# Mutating a minibinder against a Death-on-curing protein

The target is the Death-on-curing protein from Paenibacillaceae.

Target sequence: MKIIYLTRKQIVQLHDYALSQDGGLDGIKEPGYLDLIAEKPYTTLFNEEQYPGLFLKAAIYMEGLATAHAFNDANKRTALFVMLTFMSINGYSIDADADDLFEVTILVATNRWNRTQLARWIEEHARLS

Starting binder: MKKKKKKKIIIKLLAKLLKNSKKFLEKQKKNSGEDDESIKFIKFIVSFFIKVFARMLKSRFDN

Backbone model:
């Protein structure tokens, strides 16, 4: 199955949604980081995919957005929403409650979890939708 | 928390969720203009996250 990726514009739309629910300062702080995060999951070097697998790609989106501070506010919420949306457009729901999702988001944002730990968690909680 | 009081709080949070989601949709339609793909994705976001948050709110009520 071919993986469906999110665009920079769609990531910004998800950020606007996060602000609509909980407020915060609007705006992109580091537009270059946002471009890099949007492109990273499908990066190839010498025709070789650098980040193979749906769950690793979901983790890359979430890690990048949670830690790089590409936006003025709502970076953690945007990271979570982007991951959930990426999984959903690729046919998966995430079976976790609000407390679990908050905790995972904090573990990633504070560098207590690396990308591999996050990808494993996403895989363990993913359900075909 | 008493079941009746929990239910009242959940109804209030659902109303706030719907209000904020409607406001977001109207704002994004104004900002996006006539771009069909942007509006399609915005509608998807609203529908998807209403379902996600409603499910989470119901789960907390049952606990």
């Amino acid at each position: 199955m071919k993986i469906i990726y999110l665009t920079r514009k769609q990531i910004v739309q998800l950020h606007d949604y996060a602000l609509s629910q909980d407020g915060g300062l609007d705006g992109i702080k580091e537009p270059g980081y946002l471009d890099l995060i949007a492109e990273k999951p499908y990066t190839t070097l010498f025709n070789e995919e650098q980040y193979p697998g749906l769950f690793l790609k979901a983790a890359i989106y979430m890690e990048g957005l949670a830690t790089a501070h590409a936006f003025n506010d709502a970076n953690k919420r945007t990271a979570l929403f982007v991951m959930l949306t990426f999984m959903s457009i690729n046919g998966y729901s995430i079976d976790a409650d609000a407390d679990d999702l908050f905790e995972v988001t904090i573990l990633v944002a504070t560098n207590r979890w690396n990308r591999t730990q996050l990808a494993r968690w996403i895989e363990e909680h993913a359900r075909l939708s | 928390m008493k079941k009746k009081k929990k239910k009242k709080i959940i109804i209030k949070l659902l109303a706030k969720l719907l209000k904020n989601s409607k406001k977001f949709l109207e704002k994004q339609k104004k900002n996006s203009g006539e771009d069909d793909e942007s509006i399609k994705f915005i509608k998807f976001i609203v529908s998807f996250f209403i379902k996600v948050f409603a499910r989470m709110l119901k789960s907390r009520f049952d606990n």

All structures here are predicted, and every change in binding is a computational model's judgment of them, with nothing measured.

## Step 1: F24Y and F41L

Binder Phe24, in helix 1, rests against target Asp16, Tyr17 and Ser20. Binder Phe41, in helix 2, sits among target Leu6, Gln10, Gln13, Leu14 and Thr85. With F24Y and F41L, the design is a far poorer predicted binder, so the start remains the incumbent, the best design so far. The model cannot place the variant reliably. Leucine may underfill its site, or the added hydroxyl may fit badly.

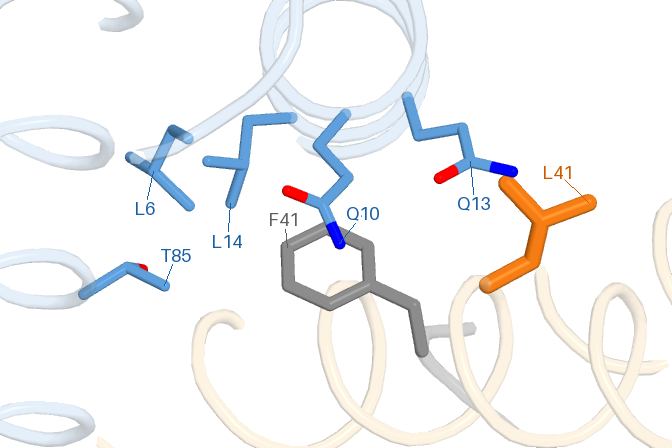
F41L, overlaid on the earlier pose near target Leu6, Leu14 and Thr85, with the old side chain gray, the new one orange and target residues blue. In every panel, a dashed line is a polar contact in that particular model; some don't hold up in repeat predictions, and the text doesn't count them.

## Step 2: F24V and R60Q

F24V removes the ring beside target Tyr17, and R60Q replaces an arginine paired with target Asp99. Together they are predicted to impair binding severely and are dropped. Val24 only grazes target Tyr17 and Ser20, and Gln60 scarcely reaches target Ala98. Lost packing, the lost salt bridge or both probably outweigh a new backbone hydrogen bond between binder Ser38 and target Gln13.

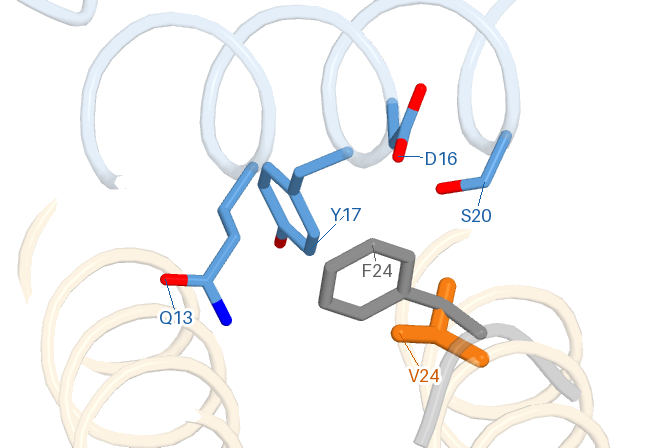
F24V beside target Asp16, Tyr17 and Ser20.

## Step 3: L17I and N31K

In helix 1, Leu17 brushes target Tyr17 and Gln21, while Asn31 has no lasting contact. The variant is a better predicted binder and becomes the incumbent. Ile17 keeps the same light contacts, Lys31 forms a salt bridge with target Asp16, and binder Phe53 now meets target Gln21. The gain could reflect subtly altered packing or the new charge pair, but neither mutation is tested alone.

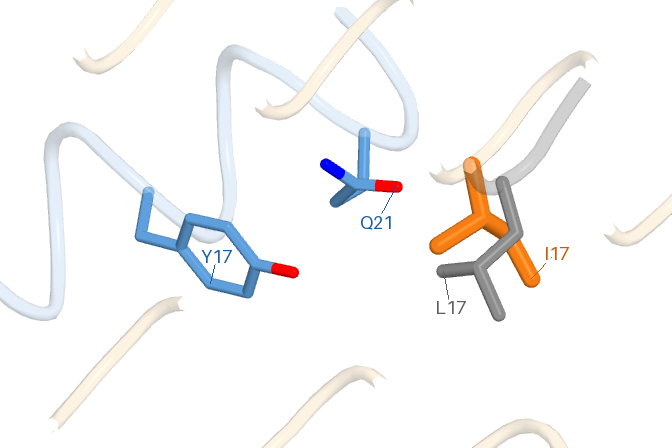
L17I near target Tyr17 and Gln21.

## Step 4: K7E and S59R

Binder Lys7 does not engage the target, and Ser59, late in helix 2, just reaches target Asp97. Predicted binding is essentially unchanged by K7E and S59R, and the incumbent stays. Glu7 remains unengaged, while Arg59 pairs with target Asp95 and hydrogen-bonds to the backbone of target Ala96. New polar contacts may bring little because the groups involved must give up contact with water.

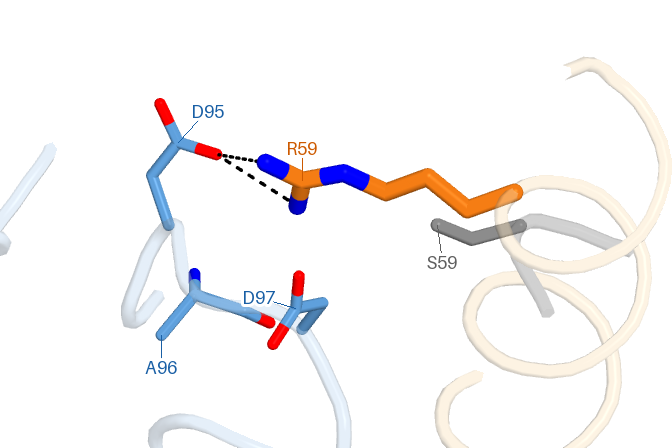
S59R beside target Asp95, Ala96 and Asp97.

## Step 5: F41L, F53M and R55E

These mutations all fall in helix 2. Phe41 fills the site around target Leu14, Phe53 lies against target Tyr17, Gln21 and Phe81, and Arg55 has no regular partner. By the model, the variant is much less likely to bind, and it is discarded. No dependable complex emerges. F41L is shared with step 1, which casts suspicion on it, though losing the Phe53 ring or reversing a charge could also contribute.

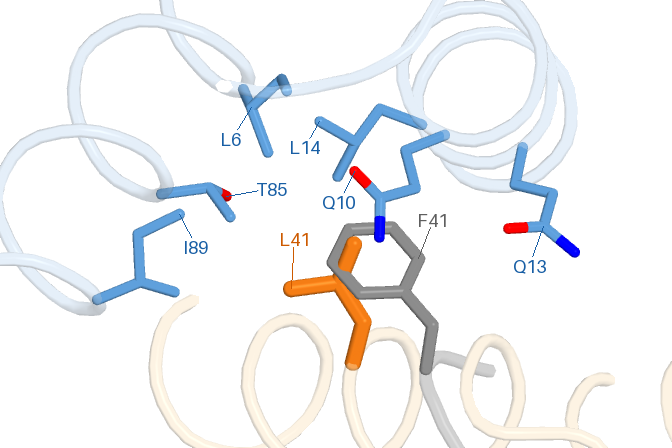
F41L among target Leu6, Gln10, Gln13, Leu14, Thr85 and Ile89.

## Step 6: S21N, K31E and I50T

Binder Ser21 hydrogen-bonds to target Tyr17 and Gln21, Lys31 pairs with target Asp16, and Ile50 skims target Tyr17. Mutating all three gives an equivalent predicted binder, which is not adopted. Asn21 preserves the hydrogen bonds and Thr50 the faint contact. Glu31 puts a negative charge beside target Asp16 with no evident net cost, suggesting that the salt bridge from step 3 is not essential.

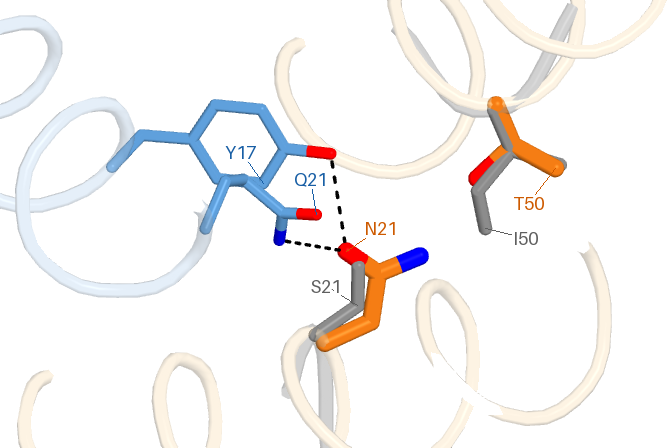
S21N and I50T with target Tyr17 and Gln21.

## Step 7: D35S and F49R

Asp35, in the binder's loop, forms a salt bridge with target Lys9. Binder Phe49 nestles among target Leu14, Tyr17, Phe81 and Leu84. The double mutant is expected to be a much weaker binder and is set aside. Arg49 still meets the target's aromatic rings but loses the leucines. Ser35 releases target Lys9, which pairs with binder Glu34 instead. Since that bridge is replaced, putting a charge into a hydrophobic patch seems the likelier cause.

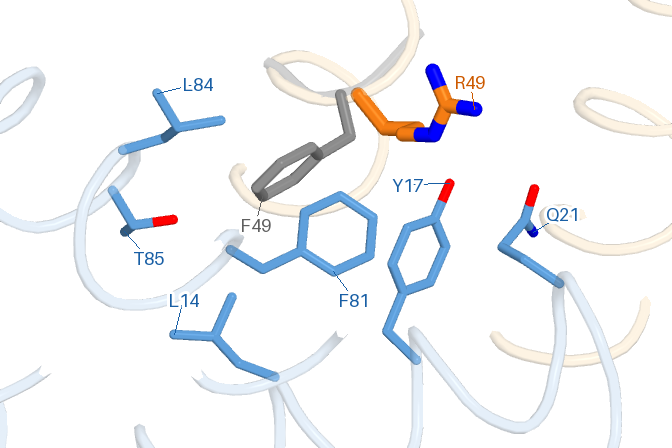
F49R among target Leu14, Tyr17, Phe81 and Leu84.

## Step 8: S32A, M56L and S59R

Binder Ser32 has no stable contact, Met56 leans on target Ala98 and Leu101, and Ser59 lies at the edge of target Asp97. This combination is predicted to improve binding, and all three mutations pass into the incumbent. Leu56 fits against target Asp97 and Leu101, and Arg59 forms salt bridges with target Asp95 and Asp97. Ala32 stays off the interface but may stabilize its helix. S59R brought no net gain in step 4, so the benefit may come from its companions or from the combination.

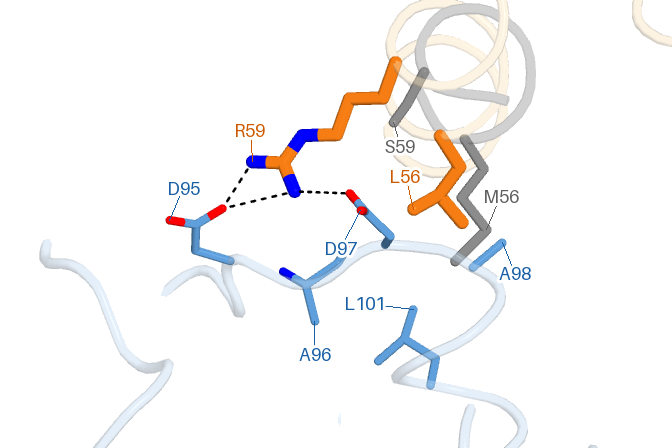
M56L and S59R with target Asp95, Asp97, Ala98 and Leu101.

## Step 9: F24R, Q28R and F41Q

Binder Phe24 and Phe41 cover the sites around target Tyr17 and Leu14, respectively, and Gln28 lies against target Asp16 and hydrogen-bonds to it. The variant is predicted to bind far worse, leaving the incumbent in place. Its position on the target is too uncertain for contacts to be read. Exchanging flat hydrophobic rings for flexible polar side chains plausibly removes packing that holds both helices down.

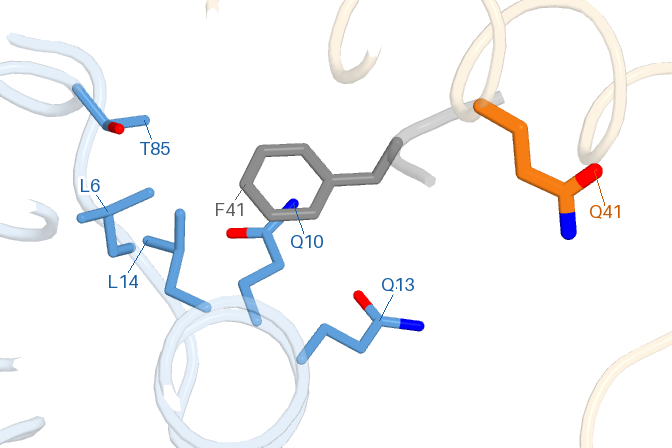
F41Q, overlaid on the earlier pose, with target Leu6, Gln10, Gln13, Leu14 and Thr85.

## Step 10: S21R and R59H

Binder Ser21 supplies hydrogen bonds to target Tyr17 and Gln21, while Arg59 bridges target Asp95 and Asp97. S21R and R59H yield a much poorer predicted binder, and neither is kept. Arg21 finds no steady partner, and binder Asn20 loses its packing against target Gln21. His59 touches target Asp97 without a salt bridge. Arginine may be too long for position 21, and mostly neutral histidine is probably a weak substitute beside the aspartates.

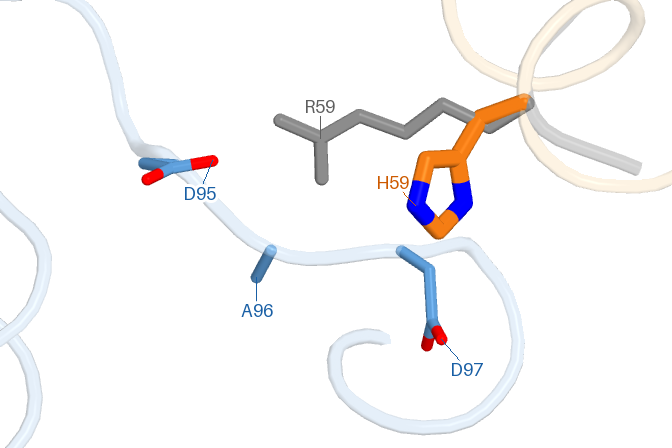
R59H near target Asp95, Ala96 and Asp97.

## Step 11: F24L and L56H

F24L trades the ring lying over target Asp16, Tyr17 and Ser20 for a smaller aliphatic group. L56H replaces the leucine beside target Asp97 and Leu101. The model rates this design far less likely to bind, so the incumbent holds. Leu24 keeps the same neighbors, but binder Ser21 loses its bond to target Tyr17, and binder Lys31 its bridge to target Asp16. His56 contacts target Asp97 and Ala98 and leaves Leu101. A shifted helix 1, lost hydrophobic contact at position 56 or both could be responsible.

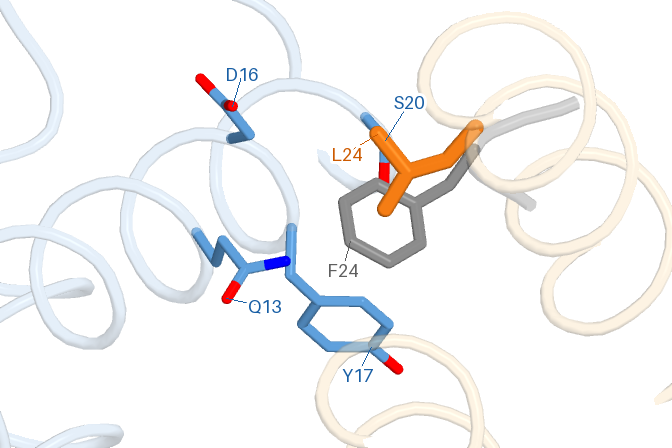
F24L against target Asp16, Tyr17 and Ser20.

## Step 12: K5E, L18E and I50L

Binder Lys5 and Leu18 make no consistent contact, and Ile50 only brushes target Tyr17. The variant is expected to bind about as well as the incumbent, which is retained. None of the new side chains engages the target, which probably explains why even two added glutamates are tolerated.

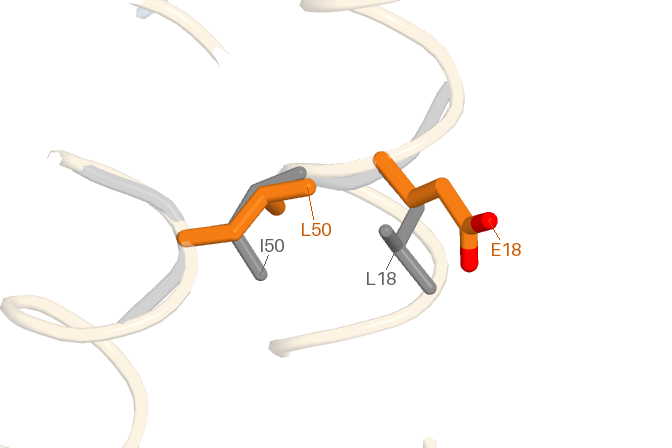
I50L and L18E, with no target residue close enough to be drawn.

## Step 13: K5E and L25V

Lys5 and Leu25 both belong to binder helix 1, and neither has a persistent partner on the target. K5E and L25V leave predicted binding about level and are not carried forward. Glu5 and Val25 also stay clear of the interface, so these positions appear to matter little for recognition.

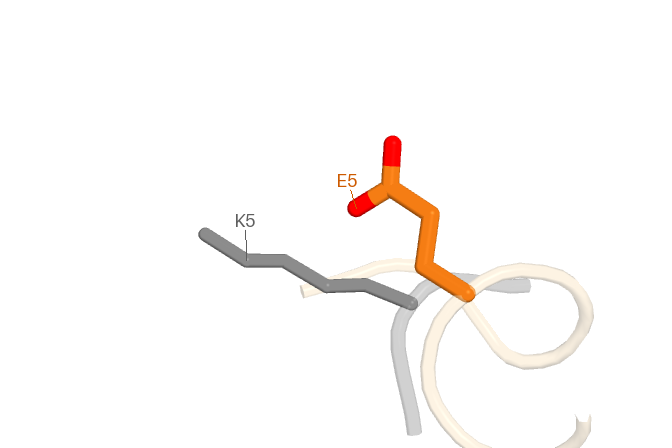
K5E, with no target residue near enough to show.

## Step 14: S38P, F41R and F48L

Along helix 2, Ser38 hydrogen-bonds to target Lys9, Phe41 occupies the site by target Leu6 and Leu14, and Phe48 covers target Leu84 and Ser88. The mutations are predicted to impair binding greatly and are rejected. The model settles on no trustworthy arrangement. Each is a plausible cause: proline can disturb a helix, arginine brings charge to a partly hydrophobic site, and leucine offers less surface than phenylalanine.

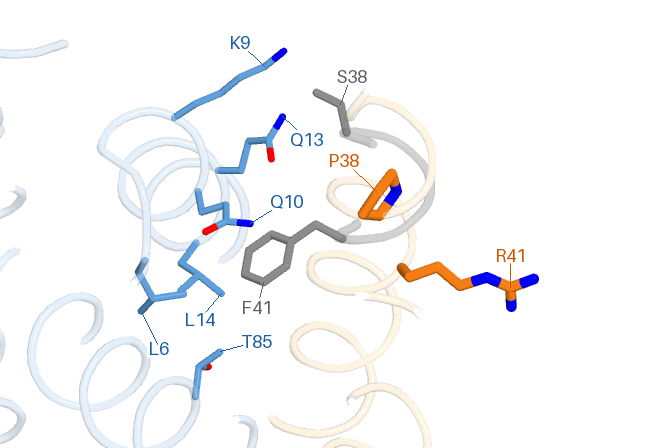
F41R and S38P near target Leu6, Lys9, Gln13 and Leu14.

## Step 15: S21I and I42K

S21I removes the hydroxyl that bonds to target Tyr17 and Gln21, and I42K alters a residue in slight contact with target Gln13. The result is expected to be a far weaker binder, and the incumbent stands. Ile21 merely grazes target Tyr17, Lys42 stays marginal, and binder Phe24 loses target Ser20. Binder Lys27 gains salt bridges to target Asp16 and Asp26, which do not rescue the design. Together with steps 6 and 10, this suggests that position 21 needs a compact hydrogen-bonding side chain.

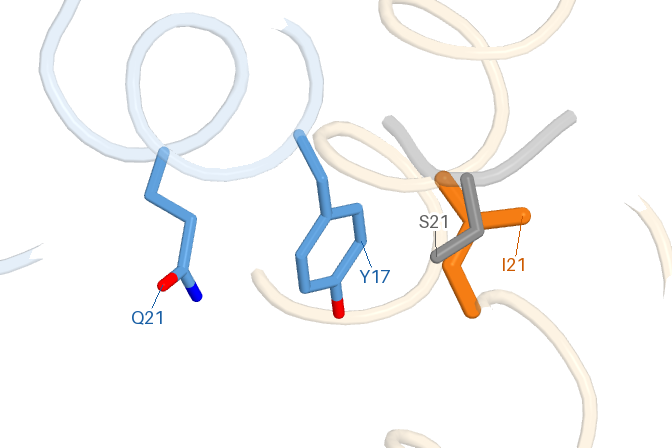
S21I beside target Tyr17 and Gln21.

## Step 16: I17Y, F48T and R55Y

Binder Ile17 lightly touches target Tyr17 and Gln21, and Phe48 rests on target Leu84 and Ser88. In this incumbent, Arg55 hydrogen-bonds to the backbone of target Ile94. The variant is predicted to bind worse and is not kept. The binder's new Tyr17 skims target Gln21, and its Tyr55 hydrogen-bonds to target Asp95. Thr48 retains only a faint contact with target Ser88. Binder Phe49 and Phe53 lose target Leu14 and Phe81, respectively, so thinner hydrophobic packing may explain the decline, although binder Phe44 gains contacts.

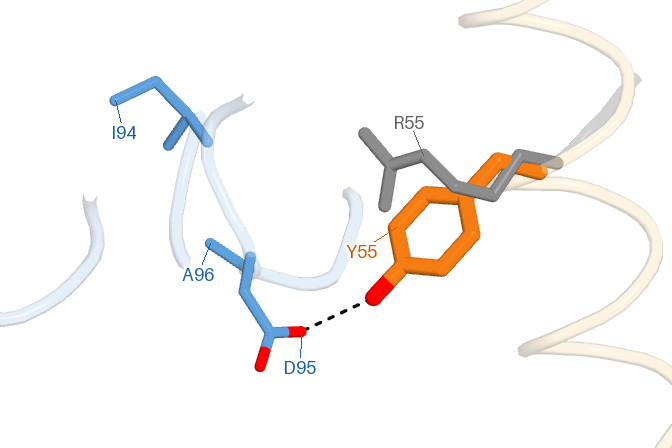
R55Y near target Ile94, Asp95 and Ala96.

## Step 17: N20D, S38L and F53L

Binder Asn20 sits against target Ser20 and Gln21, Ser38 bonds to target Lys9, and Phe53 meets target Tyr17 and Phe81. The triple mutant is a far poorer predicted binder and does not replace the incumbent. Without a reliable modelled complex, contacts cannot explain the result, though losing the serine hydroxyl or the aromatic ring could matter.

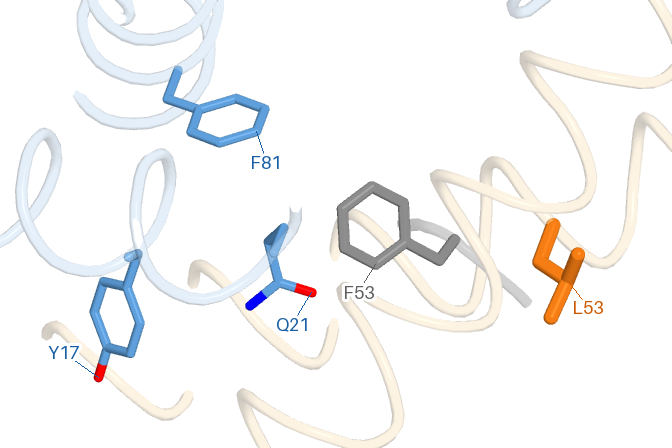
F53L with target Tyr17, Gln21 and Phe81.

## The resulting design

The best design overall is the incumbent from step 8. It carries L17I, N31K, S32A, M56L and S59R, is predicted to bind better than the start, and has a confidently modelled interface.

Final binder: MKKKKKKKIIIKLLAKILKNSKKFLEKQKKKAGEDDESIKFIKFIVSFFIKVFARLLKRRFDN

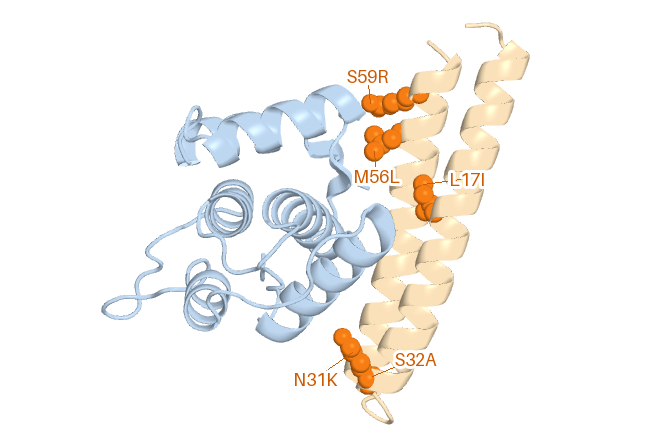
The whole final complex, with the target pale blue, the binder pale orange and the side chains that differ from the start as orange spheres.

## What this target wants

The predictions favor a broad, aromatic binding face. On helix 2, Phe41 fills the site around target Leu6, Leu14 and Thr85, while binder Ile45, Phe49 and Phe53 cover the patch formed by target Leu14, Tyr17 and Phe81. Binder Phe44 and Phe48 extend this surface to target Ile89 and Leu84. From helix 1, Phe24 lies over target Asp16, Tyr17 and Ser20.

Around this core, the predictions favor compact polar side chains: serine or asparagine at binder position 21 for target Tyr17 and Gln21, and serine at 38 for target Lys9. The best design also sets Leu56 against target Leu101 and Arg59 beside target Asp95 and Asp97. Its Lys31 bridge to target Asp16 appears dispensable, and binder positions 5, 7, 18, 25 and 50 tolerate the substitutions tried.

The model argues against shrinking the phenylalanines at binder positions 24, 41, 48 and 53, placing charge in the core at 24, 41 or 49, and putting bulky or nonpolar residues at 21 or 38. Because every step combines mutations, these preferences are inferences. They are best supported at Phe24 and Phe41, where every replacement comes with a large loss in predicted binding.